The starting design was an antibody Fv that sat against a helical face of its target, a DUF904 domain-containing protein from Campylobacterales. The heavy chain (HC) made most of the contacts, with little help from the light chain (LC). All structures and binding effects described here were predicted by computation, and none was measured in an experiment.

Target: MSETMINNQEKIAKINKKIEELLVQYRLKHDELELSTEEWDIGEIQEDLSNYTKEINKLKREIHNLKSVA

Starting design: VH: QVQLQESGPGLVKPSETLSLTCTVSGFSISALDYHWVRQAPGKGLEWLGVISPFIGTQYNTPFTSRLTISVDTSKNQFSLKLSSVTAADTAVYYCARGLEVLIPHWGQGTLVTVSS VL: EIVLTQSPDFQSVTPKEKVTITCRASQSVSDRLHWYQQKPDQSPKLLIKHASTLVSGIPSRFSGSGSGTDFTLTINSLEAEDAATYYCQQSYSLPATFGQGTKLEIK

Numbering runs sequentially along each chain. Binder residues carry HC or LC, and unprefixed residues belong to the target.

In CDR-H1, HC Phe27 lay against Leu33, Gln46 and Leu49, and HC Leu32 against Tyr26 and His30, while the backbones of HC Ser28 and HC Ala31 hydrogen-bonded to Gln46 and Tyr26, respectively. In CDR-H2, HC Pro53 and HC Phe54 together covered Tyr26, Thr53, Ile56 and Asn57. CDR-H3 placed HC Leu99 against Tyr26, Arg27 and His30. Salt bridges joined HC Arg97 to Glu34, HC Glu100 to Arg27 and LC Lys49 to Asp31, whereas LC Arg32 sat near the like charge of Arg27.

The first mutant, HC p.Pro104Glu in CDR-H3, was predicted to be helpful. Proline had only grazed His30, whereas glutamate hydrogen-bonded to it, and neighboring HC His105 gained packing and a hydrogen bond with Glu34. These gains apparently outweighed placing a negative charge near Glu34 and losing the contact between HC Leu32 and Tyr26. This mutant became the parent sequence, the best design so far and the basis for further edits.

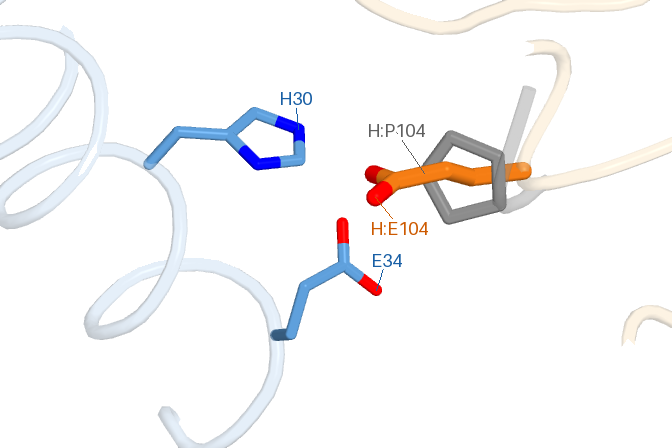
HC p.Pro104Glu beside His30 and Glu34, with the old side chain gray, the new one orange and target residues blue. Each close-up shows one of several predicted models, with close polar atoms joined by dashes; only those that persist from model to model count as bonds in the text.

With HC p.Arg97Met, the modelled interaction got much weaker. The CDR-H3 arginine had formed a salt bridge with Glu34, which uncharged methionine cannot do. The mutant could not be placed reliably on the target, so its contacts were unknown.

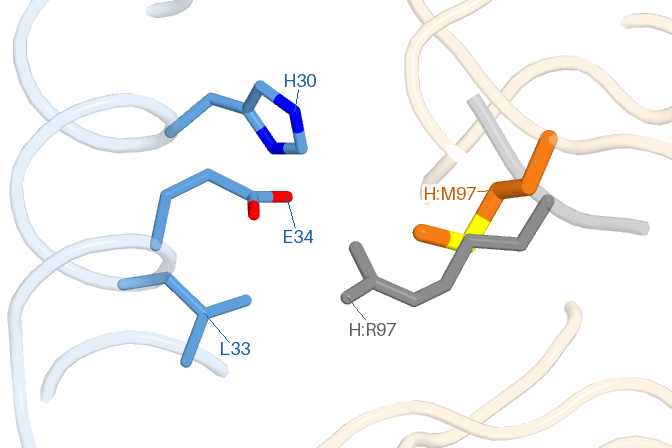
HC p.Arg97Met with His30, Leu33 and Glu34.

HC p.Arg97Val was predicted to be very harmful and likewise gave no dependable pose. Neither a flexible nor a branched hydrophobic residue could stand in for arginine, suggesting that the charge pairing with Glu34 mattered.

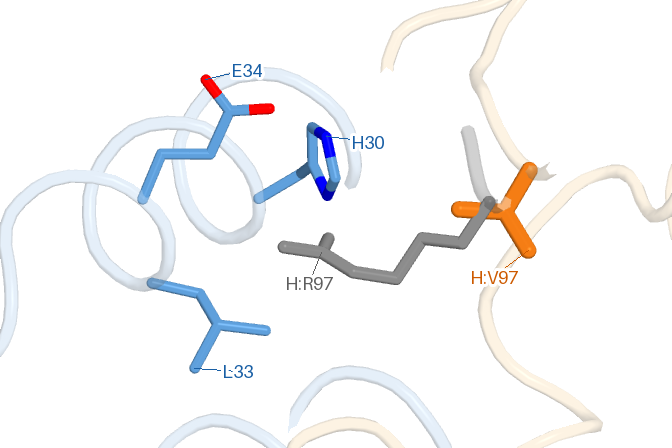
HC p.Arg97Val with His30, Leu33 and Glu34.

The CDR-H2 mutant HC p.Ile55Asp was expected to be a stronger binder. Neither residue kept steady contact with the target, so the contacts did not explain the gain, although aspartate may better suit a position exposed to water. The edit joined the parent sequence.

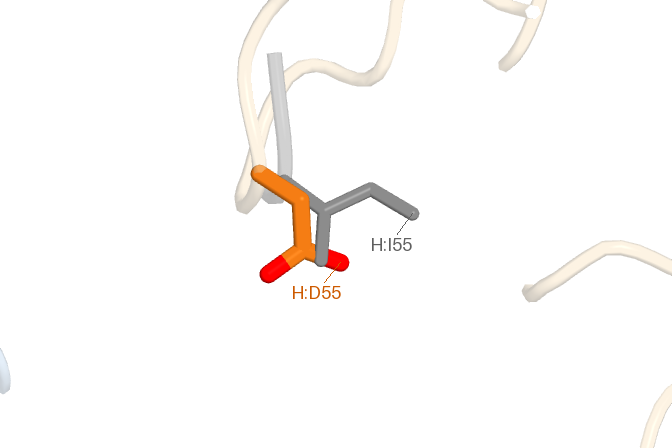
HC p.Ile55Asp, with no target residue near enough to draw.

HC p.Leu32Met weakened the modelled interaction. Leucine had rested on His30, and methionine kept that contact while also reaching Leu33. The extra reach did not pay, perhaps because a flexible chain costs more to hold still than branched leucine does.

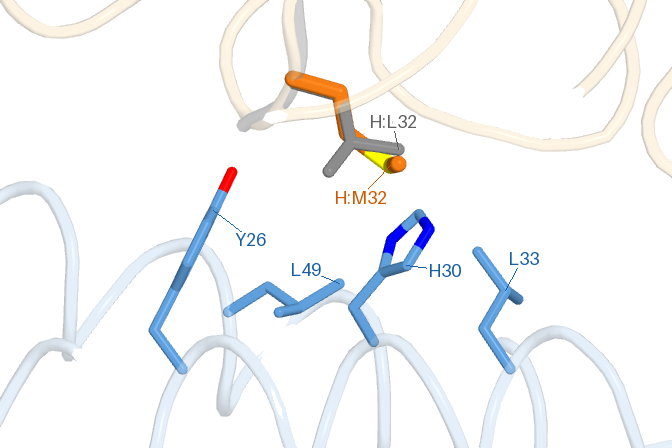
HC p.Leu32Met among Tyr26, His30, Leu33 and Leu49.

Elsewhere in CDR-H1, HC p.Ser28Asp was predicted to be harmful. Serine had lain against Gln46 and bonded to it through the backbone, but aspartate only brushed Gln46 and Ser50. Loosening that attachment probably accounted for the decline.

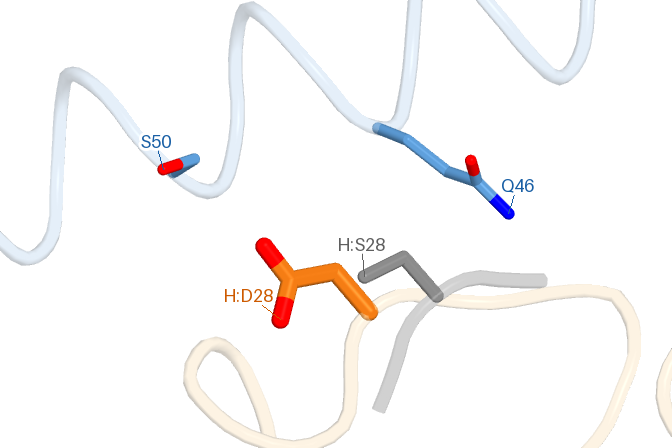
HC p.Ser28Asp beside Gln46 and Ser50.

HC p.Phe54Met was expected to make a much weaker binder. In the parent sequence, the CDR-H2 ring nestled among Leu23, Tyr26, Thr53, Ile56 and Lys60. Methionine kept these partners but met Lys60 through a backbone hydrogen bond instead of packing. HC Asp55 also gained a salt bridge to Lys60, and HC Leu99 a contact with Arg27, yet these apparently could not replace the fit of a flat, rigid ring.

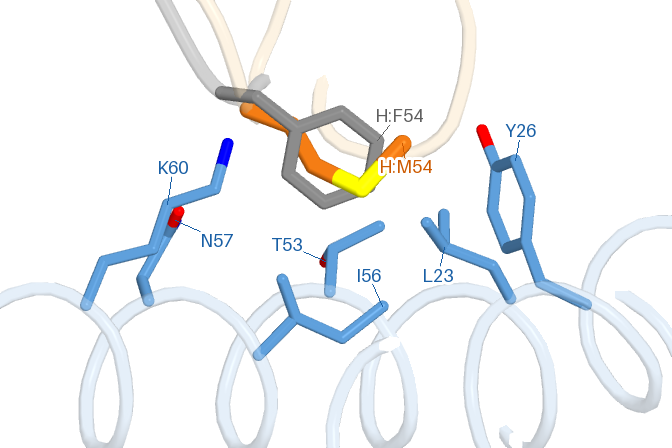
HC p.Phe54Met among Leu23, Tyr26, Thr53, Ile56 and Lys60.

The modelled interaction also got far weaker with HC p.Phe54Ser. No trustworthy pose emerged, but small, polar serine presumably left bare much of the surface that phenylalanine had covered.

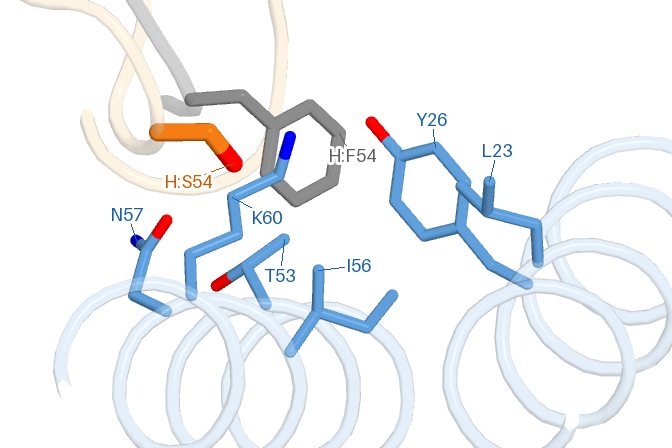
HC p.Phe54Ser laid onto the pose of the parent sequence, near Leu23, Tyr26, Thr53 and Ile56.

HC p.Ser28Pro was predicted to be harmful. The binder shifted, and the position left Gln46 to lie against Leu23, Tyr26 and Thr53. HC Phe27 lost its packing with Gln46 and Leu49, as did HC Glu100 with Arg27. Proline restricts the backbone and lacks an amide hydrogen, either of which could have undone the bond to Gln46.

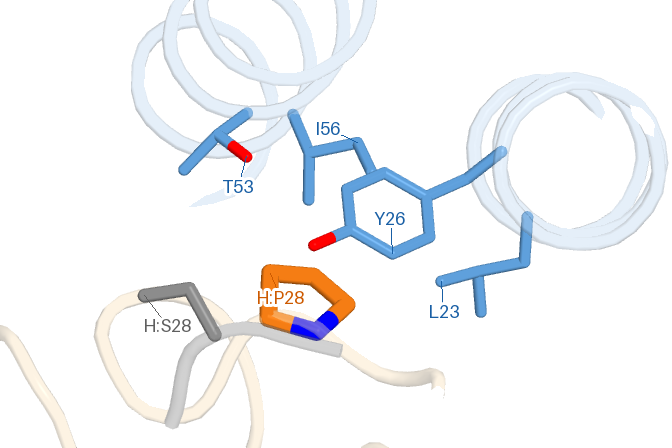
HC p.Ser28Pro, with the old binder laid onto the new pose, near Leu23, Tyr26, Thr53 and Ile56.

The CDR-H1 edit HC p.Gly26Ile was predicted to be harmless but brought no advantage. Isoleucine settled against Ile42, which glycine had scarcely reached, and HC Leu99 gained contact with Arg27. However, HC Phe27 lost packing with Leu49 and HC Ser28 with Gln46. Gains and losses seemed to cancel, and glycine stayed.

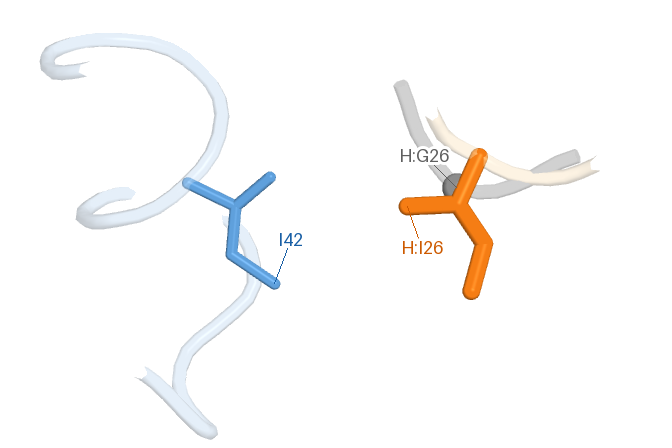
HC p.Gly26Ile beside Ile42.

In CDR-H3, HC p.Glu100Trp made the modelled interaction much weaker. Glutamate had lain along Arg27 and formed a salt bridge with it, whereas the mutant had no reliable placement. Lost charge, added bulk or both may have been responsible.

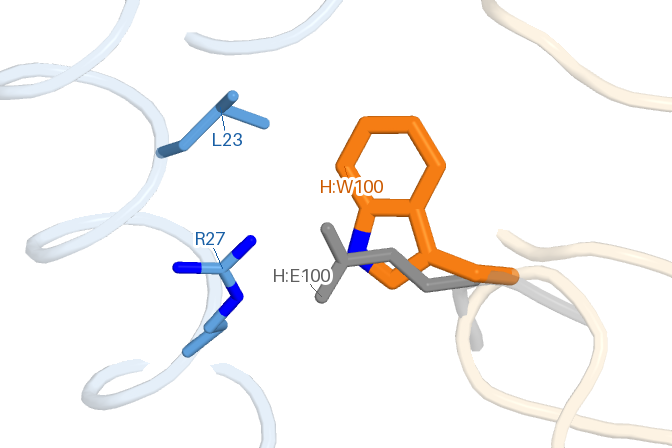
HC p.Glu100Trp beside Leu23 and Arg27.

A far weaker binder was expected from HC p.Phe27Glu. Phenylalanine had covered Leu33, Gln46 and Leu49, a largely nonpolar patch where burying a carboxylate would probably be costly. The mutant's pose was too uncertain to show new contacts.

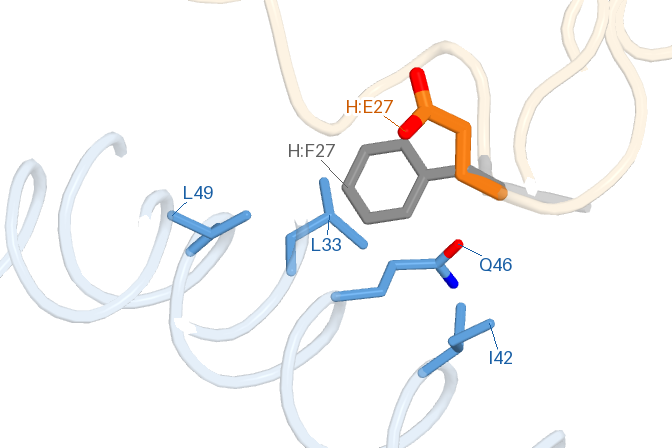
HC p.Phe27Glu laid onto the pose of the parent sequence, near Leu33, Ile42, Gln46 and Leu49.

HC p.Phe54Asn was predicted to be harmful. The ring's broad packing gave way to a hydrogen bond with Thr53 and a backbone bond with Lys60. HC Asp55 paired with Lys60, HC Gly26 bonded to Gln46 and HC Leu32 reached Leu33, but CDR-H1 lost packing at Gln46 and Leu49. The bond to Thr53 may help explain why the penalty was milder than with methionine or serine.

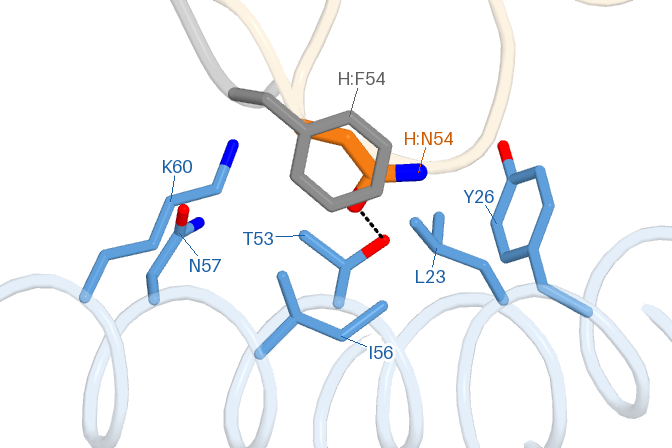
HC p.Phe54Asn among Tyr26, Thr53, Ile56 and Lys60.

With HC p.Ser28Arg, the modelled interaction got stronger. Arginine kept the same backbone bond and packing with Gln46 as serine, so the contacts alone gave no reason. A positive charge may have suited nearby Glu47, which would also fit the aspartate result, though no salt bridge appeared. The edit was carried into the parent sequence.

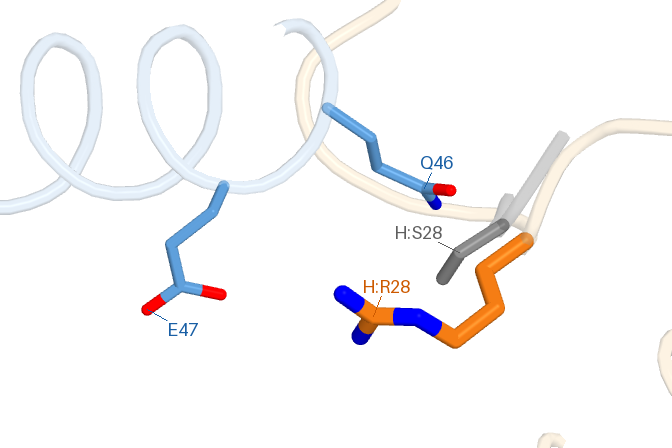
HC p.Ser28Arg beside Gln46 and Glu47.

HC p.Arg28Lys left predicted binding about the same. Lysine preserved both the backbone bond and the packing with Gln46, suggesting that either long, positive side chain would serve. The parent sequence kept arginine.

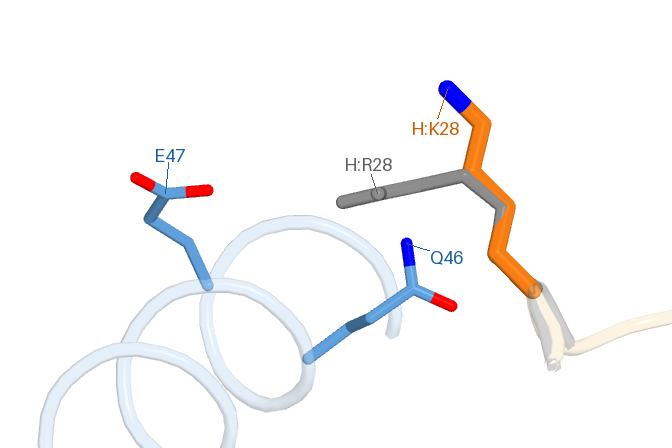
HC p.Arg28Lys beside Gln46 and Glu47.

The mutant HC p.Ala31Ile was expected to be a weaker binder. Isoleucine retained alanine's backbone bond to Tyr26 and contact with Leu49, and additionally touched Gln46 and Ser50. HC Gly26 gained a bond to Gln46, and LC Arg32 no longer sat close to Arg27. Against this, HC Phe27 lost Leu49, so the larger side chain may have crowded a more valuable contact.

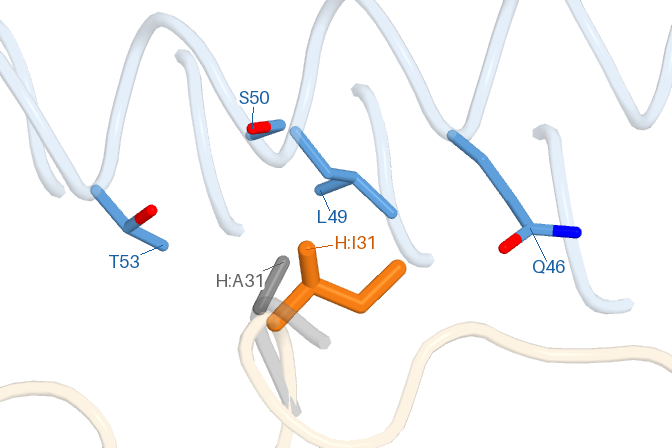
HC p.Ala31Ile among Gln46, Leu49, Ser50 and Thr53.

HC p.Phe54Trp was predicted to be very harmful. Tryptophan touched the same target residues as phenylalanine, leaving the loss unexplained by contacts. Together with the other edits here, this suggested a site sensitive to size and shape, where being aromatic was not enough.

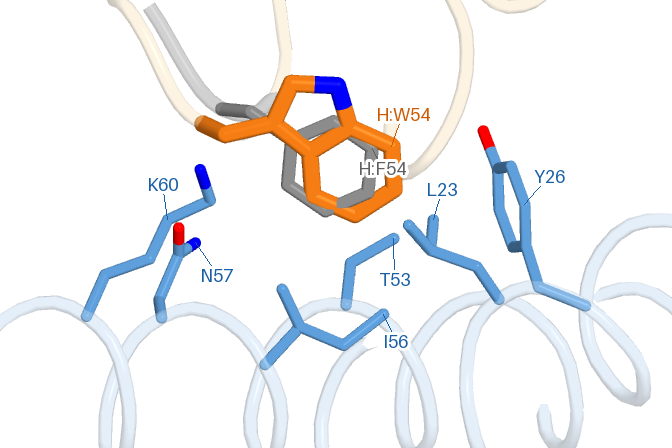
HC p.Phe54Trp among Leu23, Tyr26, Thr53, Ile56 and Lys60.

After HC p.Tyr34Trp in CDR-H1, the modelled interaction was essentially unchanged. Neither ring engaged the target consistently, which probably explained the tolerance. The edit was not kept.

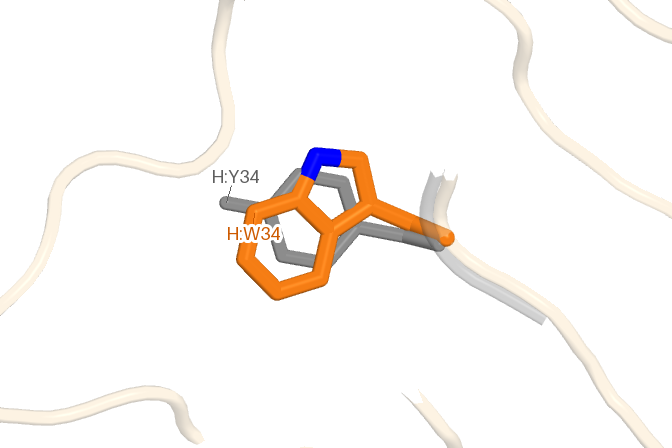
HC p.Tyr34Trp, with no target residue near enough to draw.

The best design overall carried HC p.Ser28Arg + p.Ile55Asp + p.Pro104Glu. It was expected to be a much stronger binder than the start, and its interface was predicted with moderate confidence.

Final design: VH: QVQLQESGPGLVKPSETLSLTCTVSGFRISALDYHWVRQAPGKGLEWLGVISPFDGTQYNTPFTSRLTISVDTSKNQFSLKLSSVTAADTAVYYCARGLEVLIEHWGQGTLVTVSS VL: EIVLTQSPDFQSVTPKEKVTITCRASQSVSDRLHWYQQKPDQSPKLLIKHASTLVSGIPSRFSGSGSGTDFTLTINSLEAEDAATYYCQQSYSLPATFGQGTKLEIK

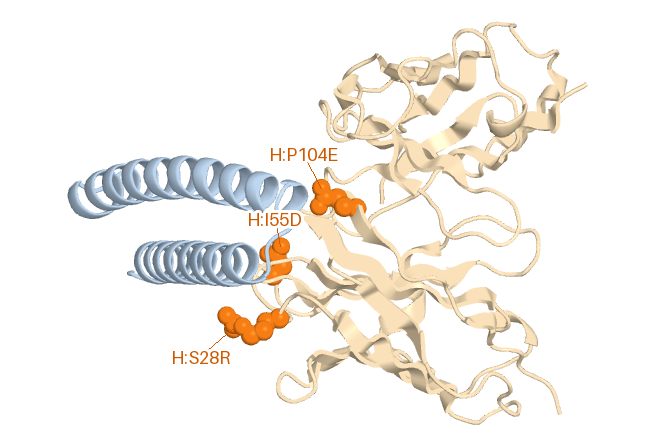
The final complex, with the target pale blue, the binder pale orange and side chains that differ from the start as orange spheres.

Against this target, the predictions favored well-fitted hydrophobic anchors alongside complementary charges. HC Phe27 covered the patch around Leu33 and Leu49, and HC Phe54 outperformed every replacement tried among Leu23, Tyr26 and Ile56. In CDR-H3, they favored positive HC Arg97 opposite Glu34, negative HC Glu100 opposite Arg27, and HC Glu104 as a hydrogen-bond partner for His30. Around these, they preferred a long, positive residue at HC position 28 with its backbone bond to Gln46 intact, small HC Ala31, branched HC Leu32 and, for unclear reasons, HC Asp55.

The predictions disfavored removing either CDR-H3 salt bridge, replacing either phenylalanine, and putting aspartate or proline at HC position 28. Nor did they reward extra reach at HC positions 26, 31 or 32, where touching more of the target did not produce a better design.